The target is a YCII-related domain-containing protein from Nocardia, and the sequence used may represent just one domain of it.

Target sequence: MAHLMYFKKIRDELTEVEYLWGPSREQLDSSLVIDKRTFAALPGPPDSPAGQIILRARRGSEWPEVGVIAS

Starting minibinder, 83 residues: STLSPKGIAVFAVKSLDEDGISDGPYYEFDEDGNIIYEADATVNKSAFTPIDETATFKGKKFDVYKMNSDDPDEKHYLFVEIQ

Modelled complex:
């Protein structure tokens, strides 16, 4: 059974970035904040998109605006 | 067979890496074939199963995979570019 995760950046500041995330574009009911210096995410549940967002940011040198993860 | 991108959602990638993870655009198409949503996406190959179909989109040909789901109305597909 495959899993979809959507995320959207809602805040991008000097030291941190904030994303909404959830199972669909219409259900972005969860949030997370990533520290740009340490790459620590809060909250950090294992099913959040934090790891993939961090990987994309490190590969692309930019924090993504929107994204979808299929896993 | 040829799949027409109408009323479906598509992950389009140039290739699948050996580890099965690829980045590429994501599109949602309305019933008329218009793109109504775009995003960047990451896909894991294990989320999809190949089907015996191809697709043409933006002048390129793709092998088609369908997202693993118990829902017979599953609308998410993976297009892998035919080189």
């Amino acid at each position: 059974m495959a899993h979809l995760m959507y995320f959207k950046k809602i805040r991008d500041e000097l030291t941190e970035v904030e994303y909404l995330w959830g199972p669909s574009r219409e259900q972005l009911d969860s949030s997370l904040v990533i520290d740009k210096r340490t790459f620590a995410a809060l909250p950090g549940p294992p099913d959040s998109p934090a790891g993939q967002i961090i990987l994309r940011a490190r590969r692309g040198s930019e924090w993504p605006e929107v994204g979808v993860i299929a896993s | 067979s040829t799949l027409s991108p109408k009323g479906i959602a598509v992950f389009a990638v140039k290739s699948l890496d050996e580890d099965g993870i690829s980045d590429g655009p994501y599109y949602e198409f309305d019933e008329d074939g218009n793109i109504i949503y775009e995003a960047d996406a990451t896909v894991n190959k294990s989320a999809f199963t190949p089907i015996d179909e191809t697709a043409t989109f933006k002048g390129k040909k793709f092998d088609v995979y369908k997202m693993n789901s118990d829902d017979p109305d599953e609308k998410h597909y993976l297009f892998v570019e035919i080189q």

The site on the target combined strand residues (Leu4, Tyr6, Phe7 and Val66 through Ser71), a helical surface (Gln52, Ile53, Leu55, Arg56 and Arg59) and loop residues (Met1, Ala2, Arg25 and Pro64). The starting binder paired its third strand with target Val68 and Ala70 through backbone hydrogen bonds. All structures and outcomes here were computed rather than measured.

Each design was made from the running best and compared with it. Below, residues belong to the binder unless marked as the target's.

## Design 1: p.Asp70Asn

The p.Asp70Asn variant's predicted engagement with the target remained about steady. This loop residue lay against target Met1 as either aspartate or asparagine, which suggested that its negative charge mattered little. The starting design remained the running best.

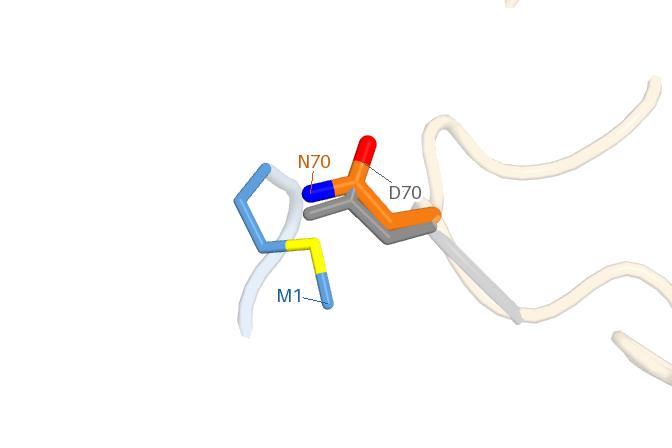
Close-up of p.Asp70Asn beside target Met1, with the old side chain gray, the new one orange and the target's residues blue. The close-ups each come from a single predicted structure, whose polar contacts are dashed; the text counts only contacts that most of the models share.

## Design 2: p.Asp23Leu

The computed binding outlook for p.Asp23Leu was positive. On strand 2, Asp23 had formed a salt bridge with target Arg59, whereas leucine rested against both target Arg56 and Arg59. Arginine has a hydrocarbon stem beneath its charged tip, and covering such stems may have been worth more than the ion pair. Contacts also shifted elsewhere, with Asp40 gaining a backbone hydrogen bond to target Val66. This design became the running best.

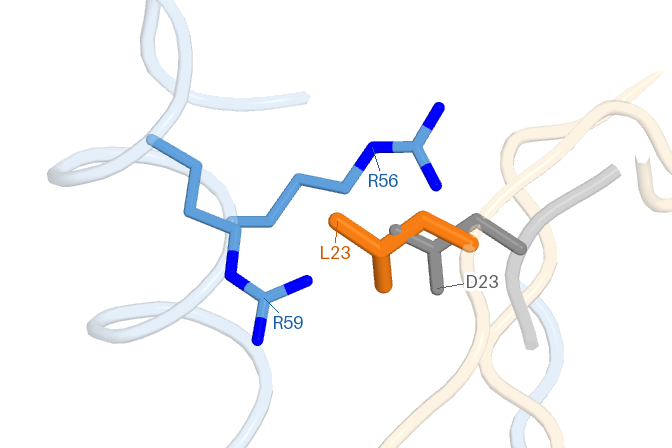
The p.Asp23Leu change beside target Arg56 and Arg59.

## Design 3: p.Tyr37Leu

With p.Tyr37Leu in place, the binder was predicted to underperform the running best. Both side chains reached target Arg25 from strand 3. An aromatic ring can lie against arginine's flat, charged group in a way that leucine cannot reproduce, a possible reason for the decline. Tyr37 stayed.

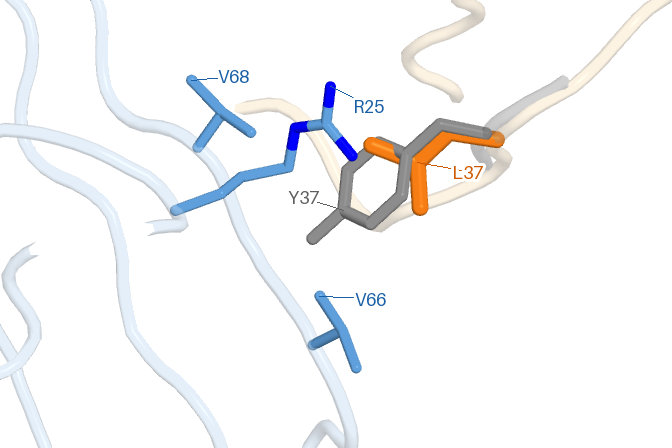
The p.Tyr37Leu change with target Arg25, Val66 and Val68.

## Design 4: p.Ile21Leu and p.Tyr26Gln

The variant carrying p.Ile21Leu and p.Tyr26Gln lost predicted affinity. On strand 2, Ile21 had touched target Leu55, but its isomer leucine found no lasting contact. On the same strand, Gln26 kept tyrosine's contact with target Val68 and added a hydrogen bond to target Tyr6. Either the altered branching or the missing ring could have been costly, and neither change was kept.

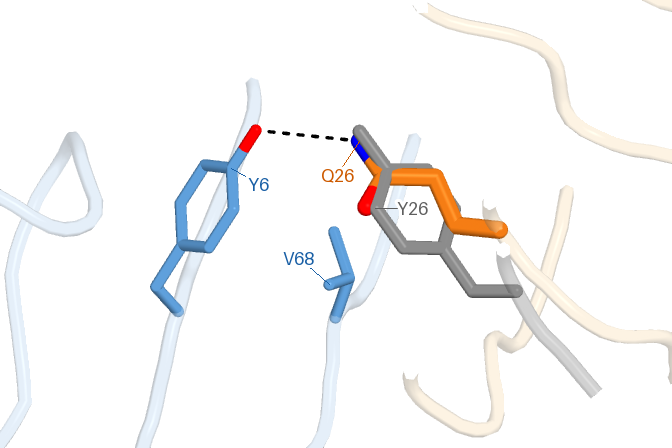
The p.Tyr26Gln change near target Tyr6 and Val68.

## Design 5: p.Leu23Tyr and p.Ala41Glu

Modelled engagement faded with p.Leu23Tyr and p.Ala41Glu. Tyr23 met target Arg56 and Arg59, as leucine had. On strand 3, Glu41 lost alanine's backbone hydrogen bond to target Arg56 and only grazed target Arg56 and Val68. A charge without a firm partner or a poorly fitting ring might have been responsible. Both changes were dropped.

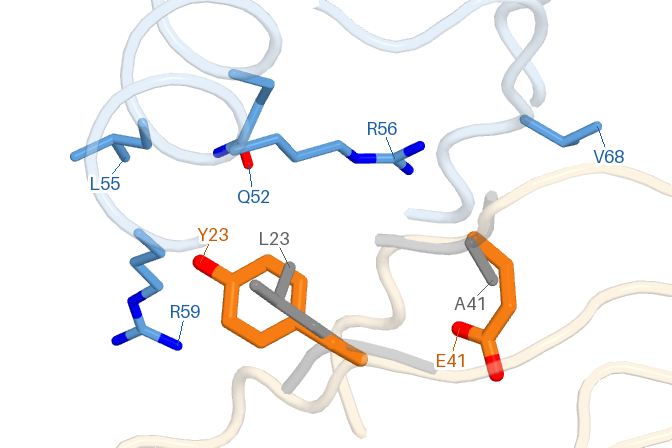
The p.Leu23Tyr and p.Ala41Glu changes among target Gln52, Leu55, Arg56, Arg59 and Val68.

## Design 6: p.Val10Pro and p.His76Phe

For p.Val10Pro with p.His76Phe, the predicted binding outlook was strongly negative. Position 10, on strand 1, made no stable target contact in either form, but proline lacks a backbone amide hydrogen and may have disturbed the binder's own sheet. On strand 7, Phe76 lost histidine's contact with target Leu4. The two effects could not be separated, and the running best stood.

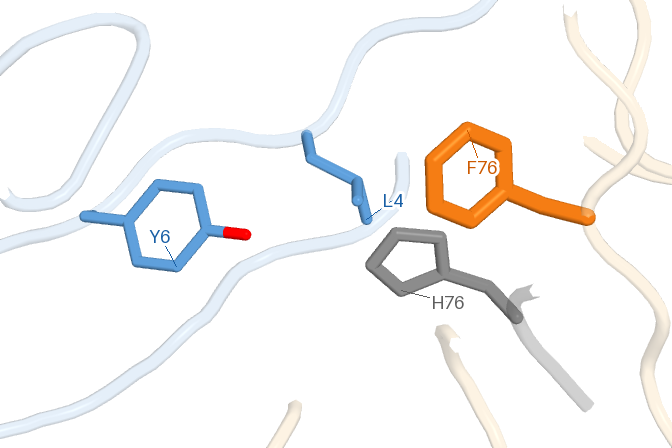
The p.His76Phe change beside target Leu4 and Tyr6.

## Design 7: p.Ala39Gln and p.Ala47Ser

With p.Ala39Gln and p.Ala47Ser, the binder fell behind the running best in the predictions. On strand 3, Gln39 retained alanine's contacts with target Val66 and Gly67 and also reached target Val68. In a loop, Ser47 stayed against target Ser71 and added a hydrogen bond to its backbone. However, Asp40 lost its backbone pairing with target Val66, so the added contacts may have come at the expense of strand alignment. Both alanines were retained.

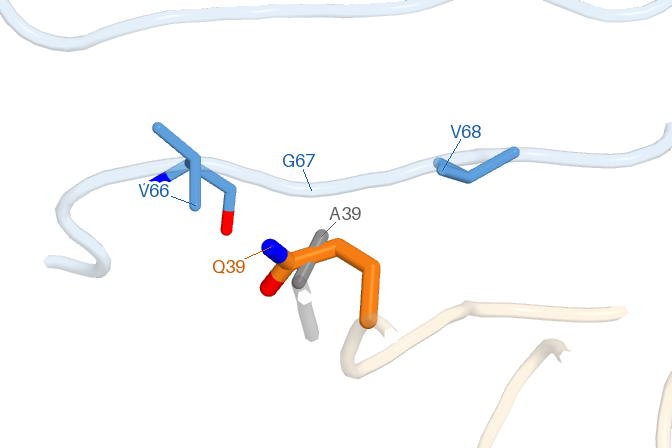
The p.Ala39Gln change along target Val66, Gly67 and Val68.

## Design 8: p.Phe11Met and p.Asp40Leu

The variant with p.Phe11Met and p.Asp40Leu gained predicted affinity. On strand 1, Phe11 had touched target Leu4, Val68 and Ala70, while methionine reached only the last. On strand 3, Leu40 still lay against target Arg56, exchanging aspartate's salt bridge for a hydrogen bond from its own backbone. It stayed paired with target Val68 but lost target Val66.

Elsewhere, Tyr26 gained packing and a hydrogen bond with target Tyr6. Such adjustments may have outweighed the losses, though neither change could be credited alone. Both entered the running best.

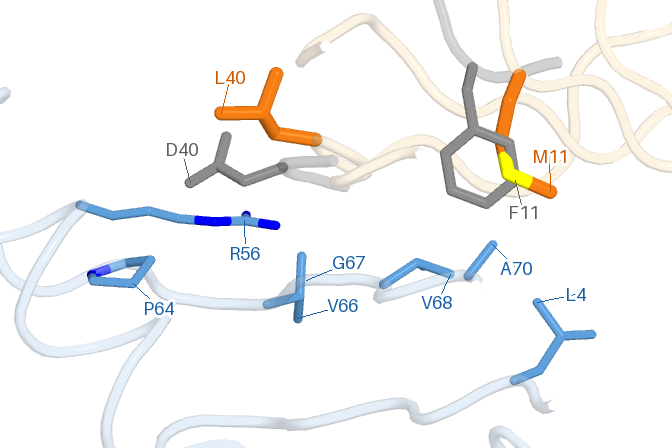
The p.Asp40Leu and p.Phe11Met changes with target Leu4, Arg56, Val66, Val68 and Ala70.

## Design 9: p.Val43Phe and p.His76Tyr

Predicted engagement fell sharply with p.Val43Phe and p.His76Tyr. On strand 3, Phe43 settled against target Ala70, which valine had only brushed. Tyr76 preserved histidine's contact with target Leu4 but lost the hydrogen bond it made to target Tyr6 in the running best. Both replacements were larger, so crowding at either site was plausible. Neither was carried forward.

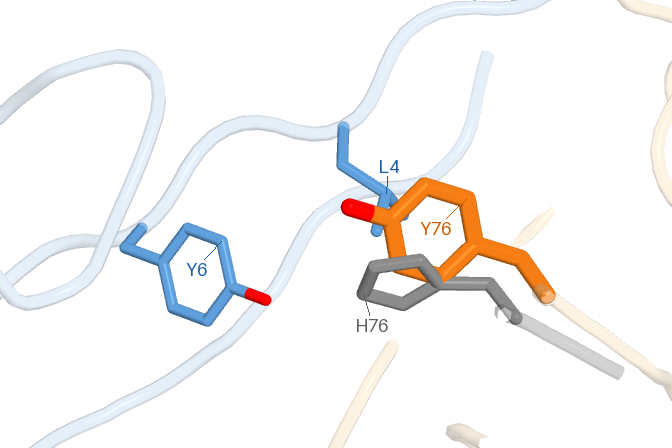
The p.His76Tyr change near target Leu4 and Tyr6.

## Design 10: p.Thr42Tyr and p.Ala47Leu

The modelled binding outlook for p.Thr42Tyr with p.Ala47Leu was much poorer. On strand 3, Thr42 had hydrogen-bonded to target Gln52 and Arg56 while touching target Gln52 and Ile69. Tyrosine kept that packing and reached target Phe7, but replaced those bonds with one to the backbone of target Gln52. Leu47 extended alanine's contact with target Ser71 to target Ala2 and Ala70. Despite their wider reach, one or both side chains may have been too bulky, and the pair was discarded.

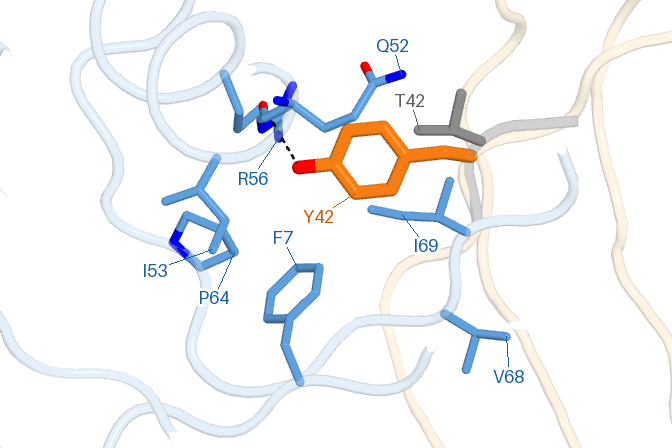
The p.Thr42Tyr change among target Phe7, Gln52, Ile53, Arg56 and Ile69.

## Design 11: p.Met11Tyr and p.Glu38His

With p.Met11Tyr and p.Glu38His in place, the binder was expected to trail the running best. Tyr11 touched target Ala70 as methionine had, and position 38 on strand 3 only skimmed target Val66 before and after. These direct contacts did not explain the decline, although some packing disappeared elsewhere, including that of Leu40 with target Arg56. The running best was unchanged.

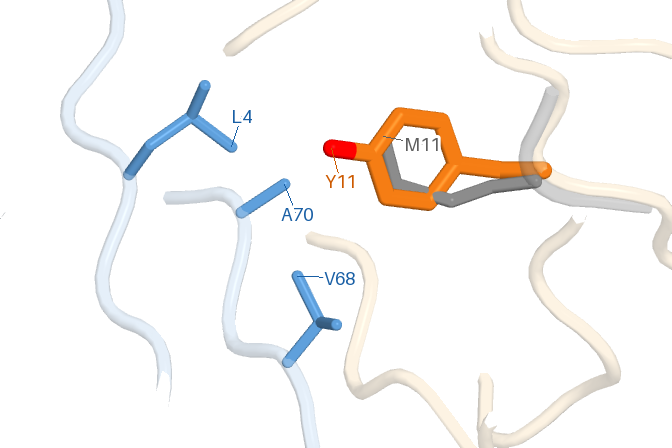
The p.Met11Tyr change facing target Leu4, Val68 and Ala70.

## Design 12: p.Thr42Leu and p.Ser69Pro

The variant bearing p.Thr42Leu and p.Ser69Pro roughly kept its predicted affinity. Leu42 gave up threonine's hydrogen bonds to target Gln52 and Arg56, preserved the strand pairing and added contact with target Phe7. In a loop, Pro69 lost serine's faint contact with target Met1. New nonpolar packing may have balanced the lost polar bonds. Neither change was adopted.

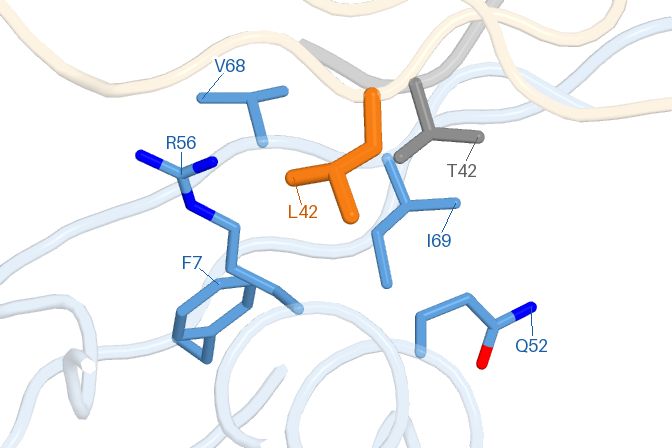
The p.Thr42Leu change with target Phe7, Gln52, Arg56, Val68 and Ile69.

## Design 13: p.Met11Val and p.Met67Arg

Computed engagement weakened greatly with p.Met11Val and p.Met67Arg. The shorter Val11 no longer held contact with target Ala70. On strand 6, Met67 had lain against target Ala2, His3 and Leu4. Arginine lost target His3 but hydrogen-bonded to the backbone of target Ala2. Nearby, Asn68 lost its backbone pairing with target Ala2, and Asp70 left target Met1. A loosened hold on the start of the target chain may have contributed, and both methionines stayed.

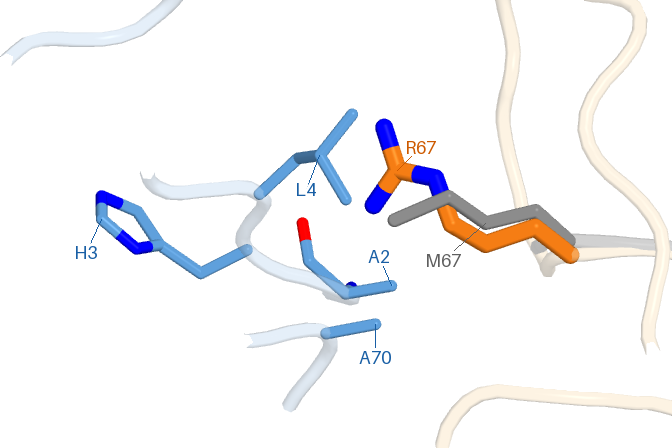
The p.Met67Arg change beside target Ala2, His3, Leu4 and Ala70.

## Design 14: p.Met11Trp and p.Leu40Ile

For p.Met11Trp with p.Leu40Ile, the predicted binding outlook was far worse. Met11 had contacted target Ala70, and Leu40 target Arg56 and Val68, but the variant could not be placed reliably on the target. Tryptophan's bulk or isoleucine's branching near the backbone might have interfered, though there were no dependable contacts to support either idea. Both were set aside.

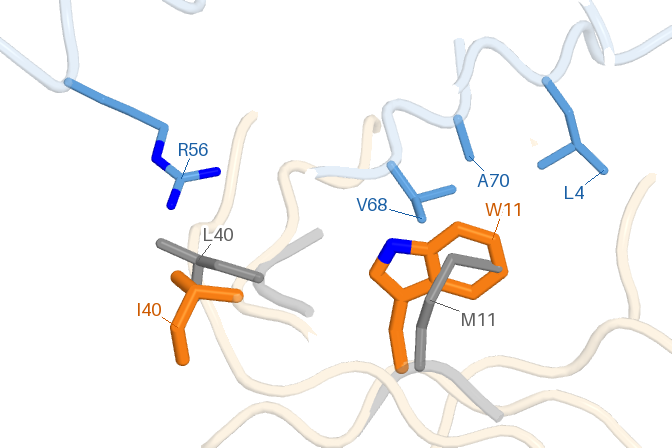
The p.Leu40Ile and p.Met11Trp changes with target Leu4, Arg56, Val68 and Ala70.

## Design 15: p.Leu40Asp and p.Thr42Ile

With p.Leu40Asp and p.Thr42Ile in place, the binder was predicted to outperform the running best. Restoring Asp40 brought back the salt bridge to target Arg56 and the backbone pairing with target Val66. Ile42 lost threonine's side-chain hydrogen bonds but nestled among target Phe7, Gln52, Arg56 and Ile69, with its backbone pairing intact.

Isoleucine shares threonine's strand-favoring branched shape and offers more nonpolar surface, which may have suited this recess. Its contribution was not isolated from that of Asp40, and the pair joined the running best together.

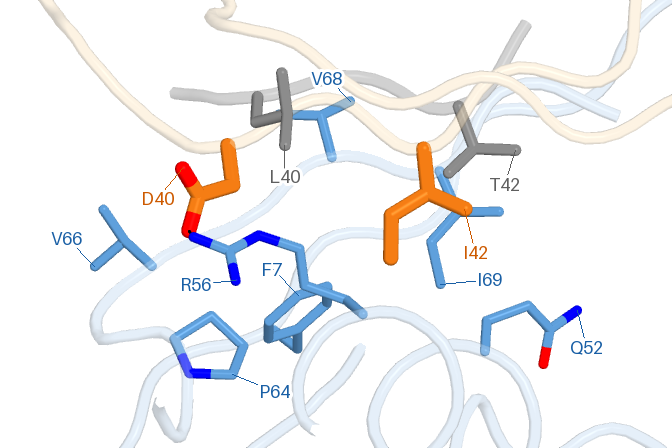
The p.Thr42Ile and p.Leu40Asp changes among target Phe7, Gln52, Arg56, Val66, Val68 and Ile69.

## Design 16: p.Val43Lys and p.Phe48Leu

The variant with p.Val43Lys and p.Phe48Leu suffered a large loss of predicted affinity. Val43 had lightly touched target Ala70, and Phe48 had packed against it from strand 4. No trustworthy bound arrangement emerged for the variant, so its contacts were unknown. Adding a charge or removing a ring may have disrupted this nonpolar cluster. Neither change was kept.

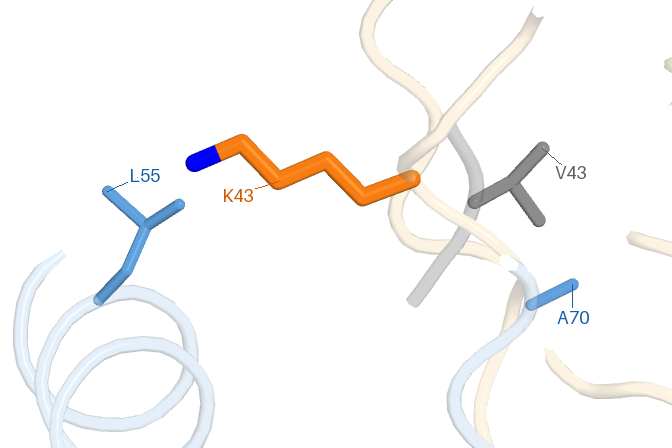
The p.Val43Lys change near target Leu55 and Ala70, with the variant superimposed on the earlier design's pose.

## Design 17: p.Met11Phe and p.Phe62Tyr

Expected engagement held about level with p.Met11Phe and p.Phe62Tyr. Met11 now touched target Val68 and Ala70, and phenylalanine added target Leu4. Position 62, on strand 6, had no persistent target contact in either form. Methionine and phenylalanine therefore seemed comparable here, unless the second change masked a difference. The running best stood.

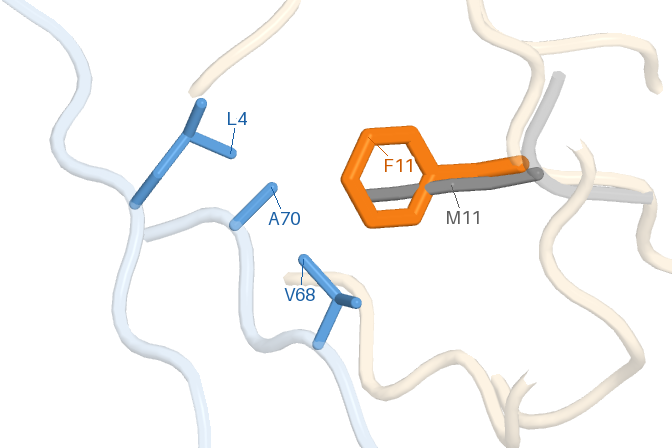
The p.Met11Phe change facing target Leu4, Val68 and Ala70.

## Design 18: p.Leu23Gln and p.Asn68Trp

The computed binding outlook for p.Leu23Gln with p.Asn68Trp was negative. Gln23 kept leucine's contact with target Arg56 but lost target Arg59. In a loop, Trp68 maintained asparagine's backbone pairing with target Ala2 and added contact with target Met1. The result fitted a preference for leucine at position 23, although tryptophan could have shared the blame. Both were dropped.

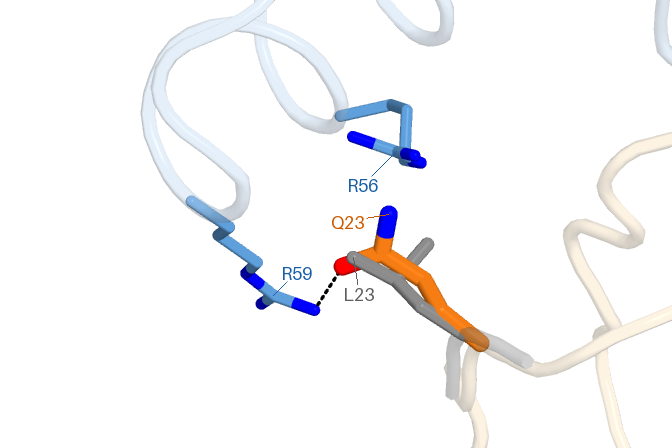
The p.Leu23Gln change beside target Arg56 and Arg59.

## Design 19: p.Tyr26Val and p.Ala47Met

With p.Tyr26Val and p.Ala47Met, the binder was predicted to fall far below the running best. Val26 touched target Val68 as tyrosine had, but Met11 lost its contact there. Met47 stayed against target Ser71 while trading target Ala70 for target Ala2. Thinner coverage of the target's strand or crowding at the binder's loop could have accounted for the drop. Neither change was retained.

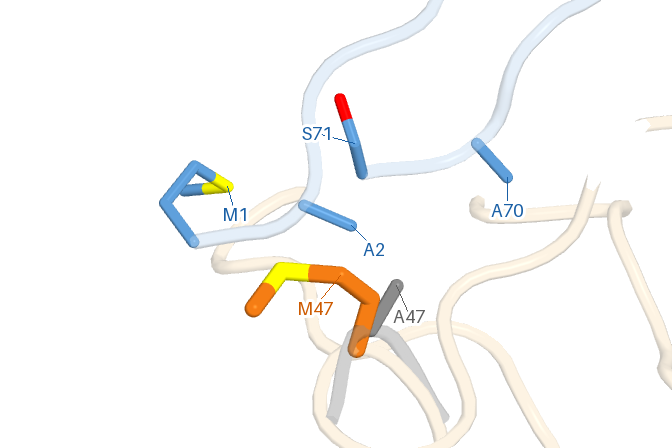
The p.Ala47Met change with target Met1, Ala2, Ala70 and Ser71.

## What the predictions favored

Design 15 was the overall best and ranked far above the start, with a confidently predicted interface. Its net changes were p.Phe11Met, p.Asp23Leu and p.Thr42Ile.

Final sequence: STLSPKGIAVMAVKSLDEDGISLGPYYEFDEDGNIIYEADAIVNKSAFTPIDETATFKGKKFDVYKMNSDDPDEKHYLFVEIQ

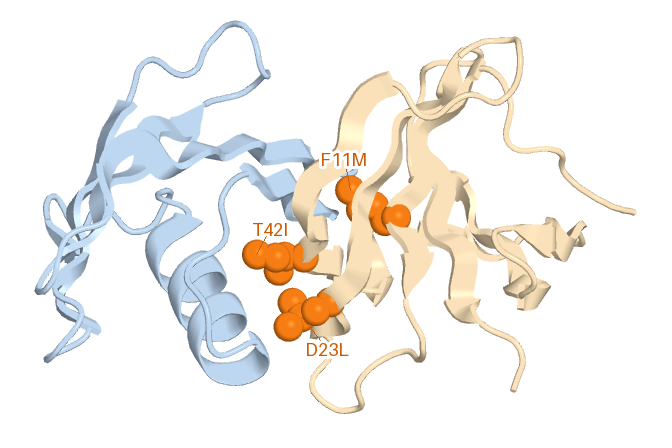
The whole final complex, with the target pale blue, the binder pale orange and side chains that differ from the start shown as orange spheres.

The predictions favored a binder that paired strand to strand with the target, using the backbones of positions 40, 42 and 44 against target Val66, Val68 and Ala70. Isoleucine at 42 did best in combination with aspartate at 40, providing nonpolar packing beside a salt bridge to target Arg56, although leucine at 40 also appeared in an improved design. The clearest individual preferences were leucine over aspartate at 23, against target Arg56 and Arg59, and tyrosine over leucine at 37, against target Arg25.

Around that core, the favored designs had methionine or phenylalanine at 11, Tyr26 and Phe48 over the target's nonpolar strand surface, Ile21 by target Leu55, and Met67 and His76 by target Leu4. Positions 39 and 47 remained small, as alanines.

The remaining cautions came from paired changes and were therefore less certain. The predictions disfavored designs with proline in strand 1, valine, tyrosine or tryptophan at 11, or a nonaromatic residue at 26. They also argued against rings at 42 or 43, positive charges at 43 or 67, larger side chains at 39 or 47, and bigger rings in place of His76.